Client: The target is the bacterial ECF RNA polymerase sigma factor SigW.

Target sequence: MDIDDDARDWPLAVRGDHDAFERVFDRHADLIFRFARRRTGDVDLAEEIVSQVFLEAWRQRSRVELLGGSLRSWLLGVAANLVKRHWRRLDRRNRAIGRFALPVPVLDHADEVAERLDGQRRLIGLRAKLEKMPRKHVEVLLLWAWEELSYEEIAKVLNIPVGTVRSRLSRTRKRLSDGEGTGIGDRAFPRRKPDGDDSPVPNPERSTG

Starting minibinder: MSRVIERIEEQLGDRLSPSLQRALADPDAAAAFEEYLRAARRRRGGRPLDPEEIYLLFLQFVHERKRARR

Here is the predicted structure of the unmutated complex.
């Protein structure tokens, strides 16, 4: 039996099969924990987020939609909302710090993002560039680089169109390449997962600021 | 303790898996789970936990203990 198959287990869990739900939990719990810990830096909060994510999954199991046979994008969507609530509390405290609200634990993991962007090469100044990016762009980048989600999965996690995912990643590539010259463009962002349409007429060069 | 398992099953209206039942047969595990529940209540403002919350906390407890053995 394929124990990694949410498509098999989830319909059983919806019908009340606790063994199937337990298999789903065991399959994804570490993913959700790592997602939350990376973004909050707080082990107790990350454990609480895991509990809340799966409580929501259990309570709403008849409404949950799989993507590509997997629950992970739905589960990460719930976790992302909980992390956003945490970040909003930090923003209210830190409004006098200026324009950046990216949590320190994300900055501590910038090397993992750099590895995904250009394989074995490091990006100089990546942390500073992340601090200057809109939070919405950082969210897309981290889901792609850390959780290794497809564009469709990212779109589902953030409840945004896939075209928006593509445009945000394109802008991220551009911002990240400016500080290192031109070395991370097409090679750092492989296009092996463009499902659906790309925006055919992008207007990304509006440099108003 | 088997009494913890029985209370969870009664509240859920269904049986826990044999693996989960065995996890609480050990008295040390049962005592640790009671402390785990107390900690979760404190994080949530001290309110009583409903049966679904207890079930999910139990799954998480068992999962974490399996990971810690590695």
């Amino acid at each position: 039996m394929d124990i990694d198959d949410d498509a098999r287990d989830w319909p059983l869990a919806v019908r009340g099969d606790h063994d199937a739900f337990e298999r789903v939990f065991d399959r994804h719990a570490d993913l959700i924990f790592r997602f939350a810990r990376r973004r909050t830096g707080d082990v107790d909060l990350a454990e609480e987020i895991v509990s809340q994510v799966f409580l929501e999954a259990w309570r709403q199991r008849s409404r949950v939609e799989l993507l590509g046979g997997s629950l992970r994008s739905w589960l990460l969507g719930v976790a992302a909302n909980l992390v956003k609530r945490h970040w909003r509390r930090l923003d209210r405290r830190n409004r006098a710090i200026g324009r950046f609200a990216l949590p320190v634990p994300v900055l501590d993991h910038a090397d993992e993002v750099a590895e995904r962007l250009d394989g074995q090469r490091r990006l100089i100044g990546l942390r500073a560039k992340l601090e200057k990016m809109p939070r919405k762009h950082v969210e897309v980048l981290l889901l792609w680089a850390w959780e290794e989600l497809s564009y469709e999965e990212i779109a589902k996690v953030l409840n945004i169109p896939v075209g928006t995912v593509r445009s945000r990643l394109s802008r991220t590539r551009k911002r990240l390449s400016d500080g290192e010259g031109t070395g991370i463009g097409d090679r750092a962002f492989p296009r092996r997962k463009p499902d659906g349409d790309d925006s055919p007429v992008p207007n990304p060069e509006r440099s108003t600021g | 303790m088997s009494r913890v398992i029985e209370r969870i099953e009664e509240q859920l209206g269904d049986r826990l898996s044999p693996s989960l039942q065995r996890a609480l047969a050990d008295p040390d595990a049962a005592a640790a789970f009671e402390e785990y529940l107390r900690a979760a209540r404190r994080r949530r403002g001290g309110r009583p936990l409903d049966p679904e919350e207890i079930y999910l906390l139990f799954l998480q407890f068992v999962h974490e203990r399996k990971r810690a053995r590695r």

Consultant: All structures here are computed, and every effect I report rests on a prediction of the interface, not a measurement.

Client: The first round changes the binder's K to R at position 66, in helix 4, where lysine forms a salt bridge with target D26. Does that favour binding or disfavour it?

Consultant: Neither, the prediction suggests. Arginine reaches both D26 and E22 on the target, but the extra bridge brings no clear gain. The starting design remains the parent sequence.

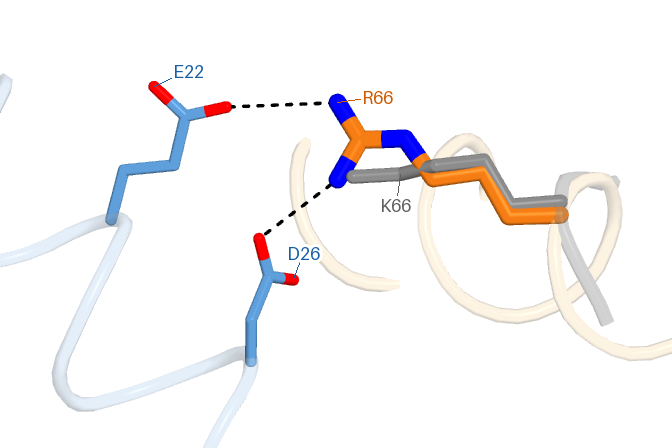
K to R at position 66 beside target E22 and D26, with the old side chain gray, the new one orange and target residues blue. Only one of the repeated predictions is pictured each time, with dashes for its possible hydrogen bonds; the text follows the consensus of the predictions, so the two can differ.

Client: Does K to Y at position 66, replacing that same bridging lysine, leave binding intact?

Consultant: No, it is predicted to impair binding. Tyrosine finds no lasting contact, and binder R67 also loses its bridge to target D30. This acidic patch probably suits a positive charge at 66, so lysine stays.

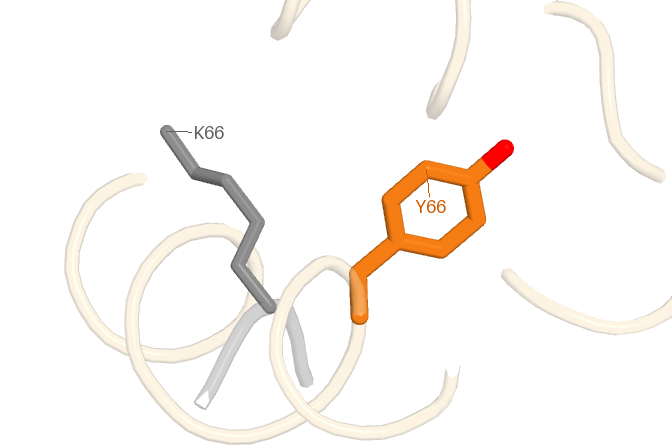
K to Y at position 66, with the old binder overlaid on the new pose and no target residue near enough to draw.

Client: Binder L56, in helix 4, rests against target F21, F54, L55 and W58. What does L to I at position 56 do to binding?

Consultant: It strengthens predicted binding. Isoleucine keeps target F21, F54 and L55 and trades W58 for S51. Its earlier branching may fit this hydrophobic surface more snugly. I56 enters the parent sequence.

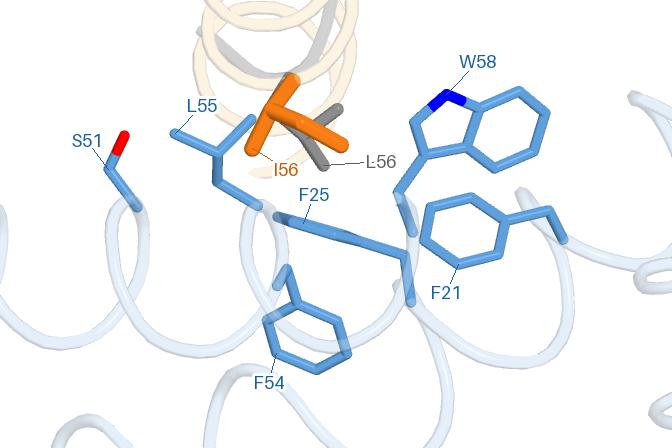
L to I at position 56 among target F21, F25, S51, F54, L55 and W58.

Client: Next come L to F at position 12 and D to S at position 50. The leucine, in helix 1, touches target H18, and the loop aspartate pairs with target R59. Where does this variant land relative to the parent sequence?

Consultant: On par, as modelled. Phenylalanine lies against target H18 and W58, while serine only grazes R59. The changes may offset each other or both matter little, and neither is kept.

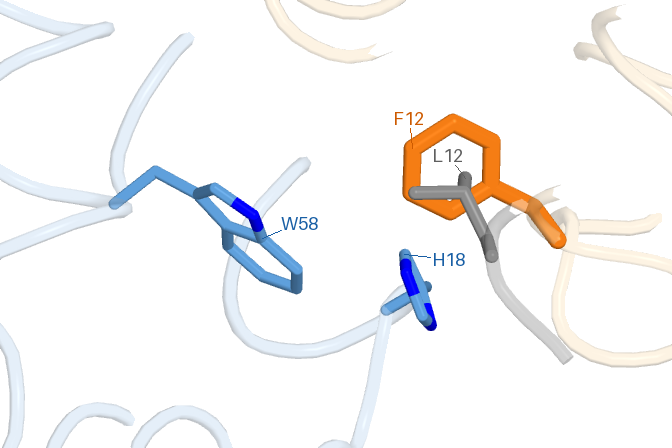
L to F at position 12 beside target H18 and W58.

Client: The binder's loop residue R15 only brushes target H18. Say what R to Y at position 15 does to the interaction.

Consultant: Nothing notable; the predicted interaction holds. Tyrosine settles against target H18 and W58, but added aromatic contact here seems to buy little. Arginine stays.

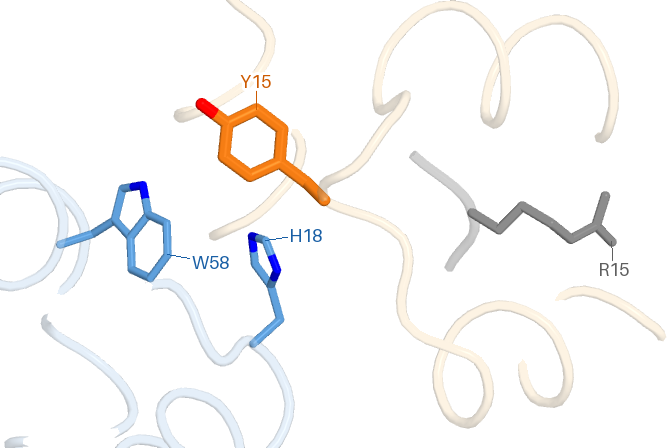
R to Y at position 15 near target H18 and W58, with the old binder overlaid on the new pose.

Client: Imagine the parent sequence with only R to Y at position 67, where the helix 4 arginine bridges to target D30. How would its affinity compare?

Consultant: Predicted affinity is comparable. Tyrosine gives up the bridge and leans on target D26, which suggests the bridge is dispensable. The change is not adopted.

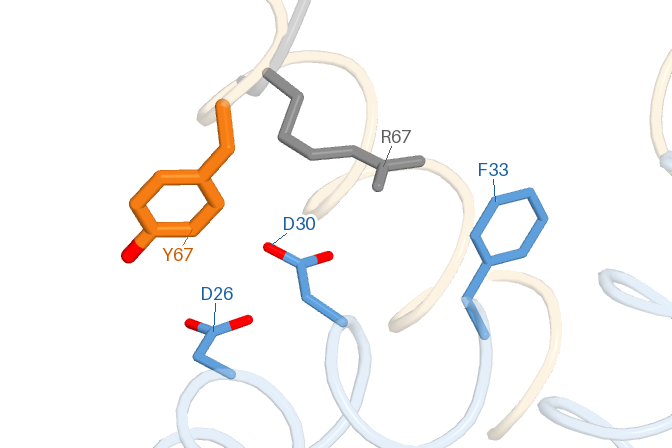
R to Y at position 67 with target D26, D30 and F33.

Client: Now take R to K at position 44 with L to R at position 59. Binder R44, in helix 3, bridges to target E48 and hydrogen bonds to S51. Binder L59, in helix 4, nestles against target F21, E22 and F25. Does the pair favour binding or disfavour it?

Consultant: The prediction disfavours it. Lysine scarcely reaches target E48 and Q52. The new arginine keeps leucine's neighbours, adding a bridge to target E22 and a hydrogen bond to the H18 backbone. The cost could lie in the lost bonds at 44 or in placing charge against aromatic rings. Both changes are dropped.

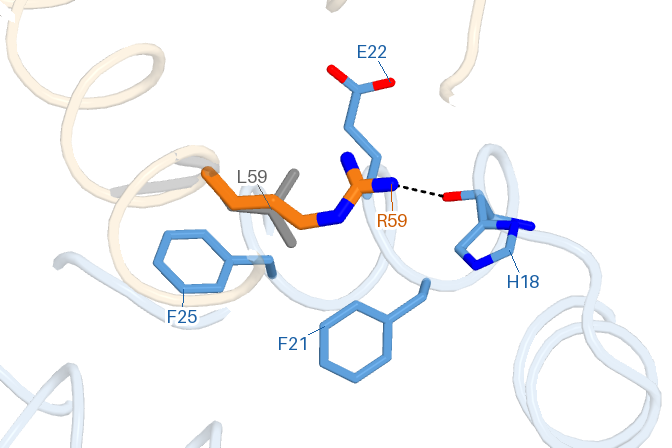
L to R at position 59 with target H18, F21, E22 and F25.

Client: Binder Y55, in helix 4, hydrogen bonds to target H18 and packs against H18, F21 and W58. Does Y to S at position 55, together with L to Y at position 59 beside target F21, E22 and F25, leave binding intact?

Consultant: No, modelled binding suffers. Serine makes no stable contact, while the new tyrosine keeps leucine's partners and bonds to target H18. Losing the ring at 55 is a plausible cause, though crowding at 59 could contribute. The parent sequence stands.

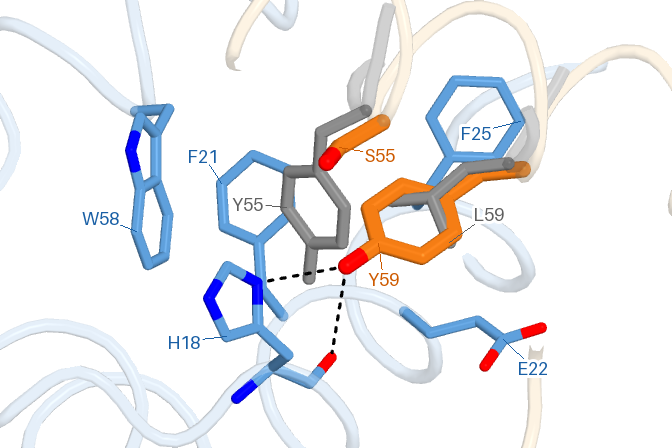
Y to S at position 55 and L to Y at position 59, with target H18, F21, E22, F25 and W58.

Client: What does D to G at position 50 plus Y to H at position 55 do to binding? These replace the partner of target R59 and the ring against target H18, F21 and W58.

Consultant: They weaken it in the prediction. Glycine has no steady partner, and histidine touches only target H18. The earlier variant with serine at 50 holds up without the bridge, so I suspect position 55, although glycine may also loosen the loop. Neither is kept.

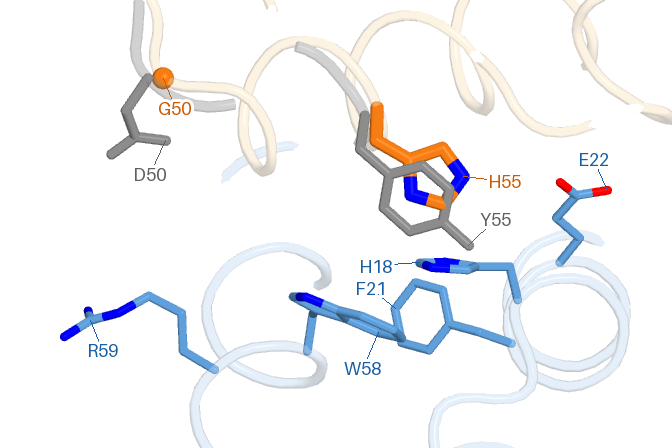
D to G at position 50 and Y to H at position 55, with target H18, F21, E22, W58 and R59.

Client: Another round replaces that tyrosine with Y to L at position 55 and adds L to T at position 57, where the helix 4 leucine just skims target S51. Where does it land against the parent sequence?

Consultant: Below it, by prediction. The new leucine touches target H18 and W58 but lacks the hydrogen bond and the F21 contact, and threonine has no persistent contact. Hydrophobicity alone may not suffice at 55, though threonine could also unsettle the helix. Both are set aside.

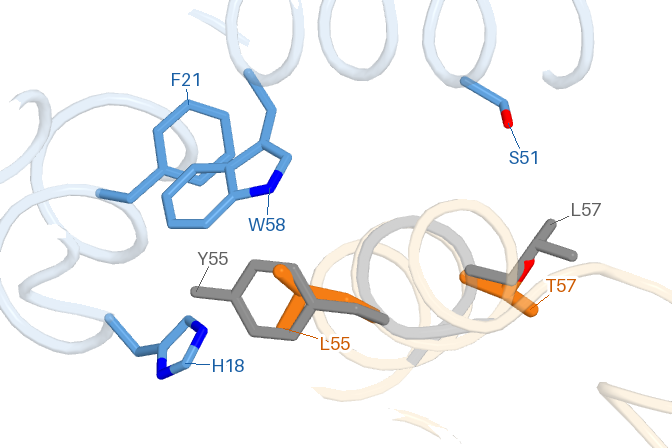
Y to L at position 55 and L to T at position 57, with target H18, F21, S51 and W58.

Client: Binder L20, in helix 2, lies against target E22. Binder E52, in a loop, touches target W58 and bridges to R59. Say what L to S at position 20 with E to R at position 52 does to the interaction.

Consultant: It loosens the computed interaction. Serine hydrogen bonds to target E22 and arginine still touches W58, but the bridges from binder positions 50 and 52 to target R59 both vanish. Putting positive charge near that arginine is the likelier culprit. Neither change carries forward.

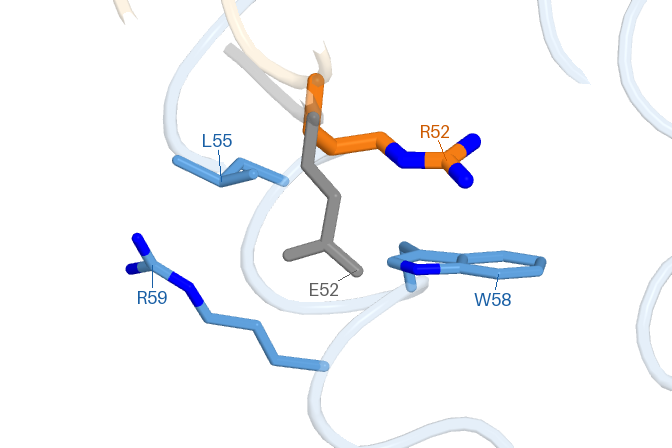
E to R at position 52 with target L55, W58 and R59.

Client: Imagine only L to Q at position 20, replacing the same leucine against target E22. How would affinity compare?

Consultant: It is predicted to be higher. Glutamine hydrogen bonds to target E22 and the H18 backbone and also rests on H18, while binder S17 lets go of E22. A polar side chain long enough to reach both probably suits this polar spot. Q20 joins the parent sequence.

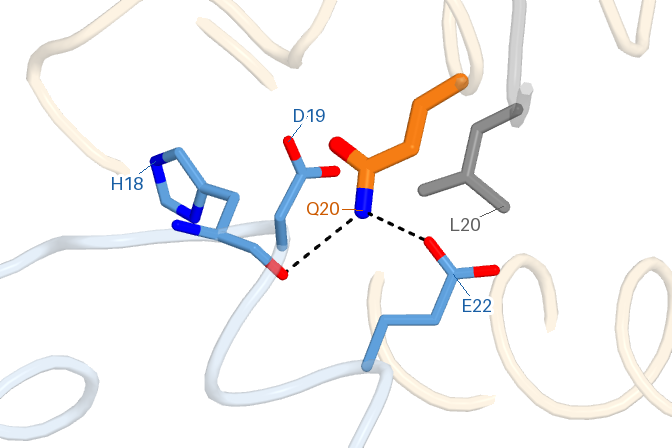
L to Q at position 20 with target H18, D19 and E22.

Client: Next are L to F at position 49, a loop site with no regular target contact, and E to Q at position 64, where the helix 4 glutamate sits near target E47. Do they favour binding or disfavour it?

Consultant: They favour it, as modelled. Glutamine hydrogen bonds to target E47, while phenylalanine still has no steady partner. Elsewhere, binder R47 bridges to target E48, and the backbones of binder R15 and P51 bond to target H18 and R59 respectively, though binder R44 and D50 lose contacts. Relief of charge repulsion is a plausible reason, but F49 could help by shaping the loop. Both enter the parent sequence.

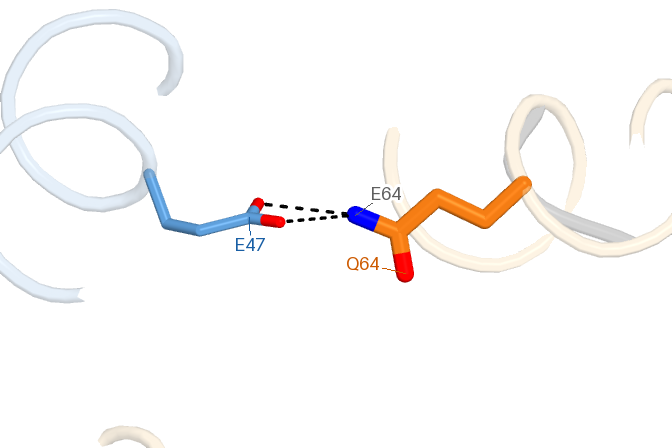
E to Q at position 64 beside target E47.

Client: Does R to E at position 67, reversing the charge that pairs with target D30, leave binding intact?

Consultant: Yes, predicted binding is essentially untouched, even with glutamate near the like-charged D30. Together with the tyrosine result, this suggests a tolerant position at the interface's edge. Arginine stays.

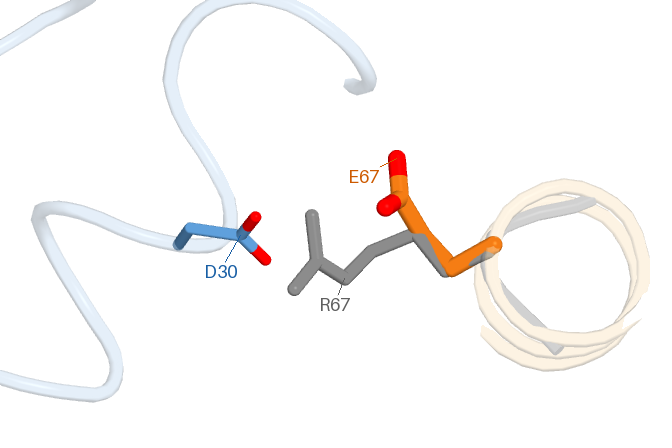
R to E at position 67 beside target D30.

Client: Binder R43, in helix 3, rests on target D44. What does R to D at position 43 do to binding?

Consultant: It is expected to weaken it. Aspartate puts negative charge beside target D44, and the new bonds from binder R15, R47 and P51 disappear as older ones return. Repulsion probably disturbs the fit here, so arginine is retained.

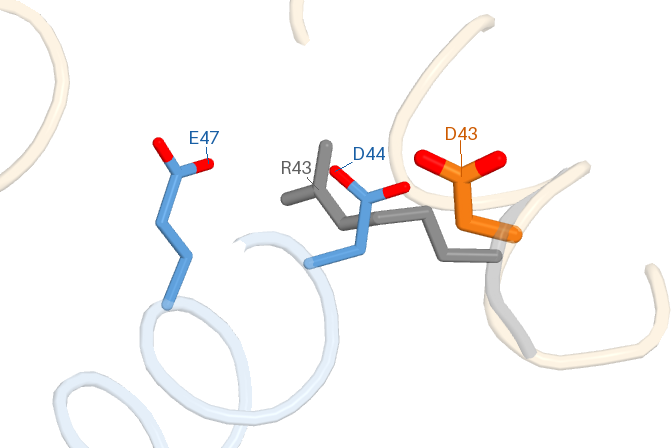
R to D at position 43 with target D44 and E47.

Client: Binder I56 sits against target F21, S51, F54 and L55. Where does I to Y at position 56 land relative to the parent sequence?

Consultant: Far below it in the prediction. Tyrosine keeps those neighbours and adds target W58, but binder L12 loses W58, and binder R15 and Q20 lose their hydrogen bonds to target H18. The large, polar-tipped ring probably fits poorly and displaces other contacts. Isoleucine stays.

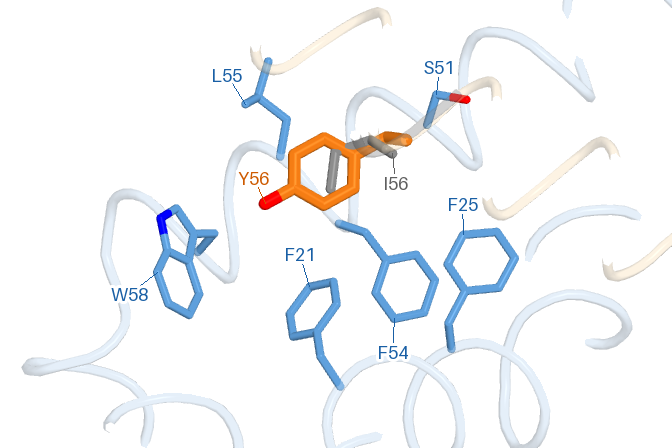
I to Y at position 56 among target F21, F25, S51, F54, L55 and W58.

Client: Say what E to W at position 52 and Y to W at position 55 do to the interaction. The glutamate meets target W58 and R59, and the tyrosine meets target H18, F21 and W58.

Consultant: They loosen the predicted interaction, and the binder shifts on the target. Binder W52 spreads over target G16, D17, H18, F21 and W58 without the R59 bridge. Binder W55 touches target H18 and E22 without the hydrogen bond. Two such bulky rings may not fit the original arrangement, and neither is kept.

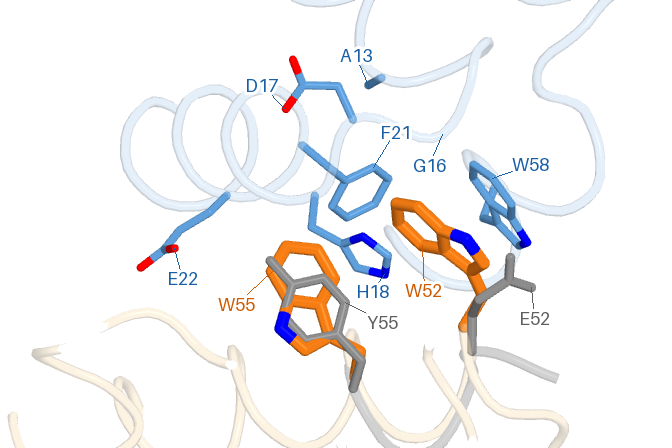
E to W at position 52 and Y to W at position 55, with target A13, G16, D17, H18, F21, E22 and W58 and the old binder overlaid on the new pose.

Client: Imagine R to K at position 15, whose backbone bonds to target H18, with L to V at position 59, which lies against target F21, E22 and F25. How would affinity compare?

Consultant: Computed affinity is lower. Lysine hardly meets target H18, and binder Q20 loses its bond to that residue's backbone. Valine keeps leucine's partners but may fill the space less well. The two effects cannot be separated, and both changes are dropped.

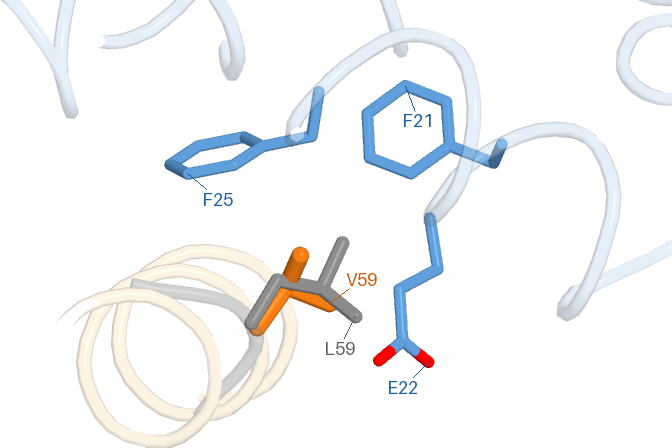
L to V at position 59 with target F21, E22 and F25.

Client: Which design is best overall?

Consultant: The one carrying Q20, F49, I56 and Q64. Its interface is confidently predicted, and its modelled binding is far better than the starting design's.

Final sequence: MSRVIERIEEQLGDRLSPSQQRALADPDAAAAFEEYLRAARRRRGGRPFDPEEIYILFLQFVHQRKRARR

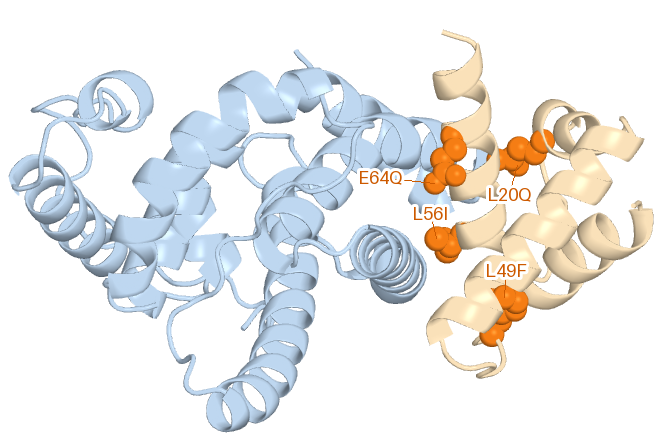
The final complex, with the target pale blue, the binder pale orange and side chains that differ from the start as orange spheres.

Client: So what does this target want from a binder?

Consultant: The predictions favour helix 4 lying across the target's hydrophobic patch of F21, F25, F54, L55 and W58. Position 56 prefers isoleucine to leucine, and tyrosine there is very costly. Tyrosine at 55 and leucine at 59 look worth keeping, although their replacements all come paired with other changes. Binder Q60 and H63 also meet target F25 and bond to nearby acidic residues, but remain untested.

Around that patch, the predictions favour glutamine at 20 to link target H18 and E22, lysine or arginine at 66 facing target D26, and arginine at 43 by target D44. With less certainty, they favour glutamate at 52 facing target R59, and glutamine at 64 facing target E47, accompanied by F49. Position 67 is tolerant, and added aromatic rings at 12 or 15 show no benefit. Avoid oversized rings in the central patch and like charges near target D44, and probably near target E47 and R59 too.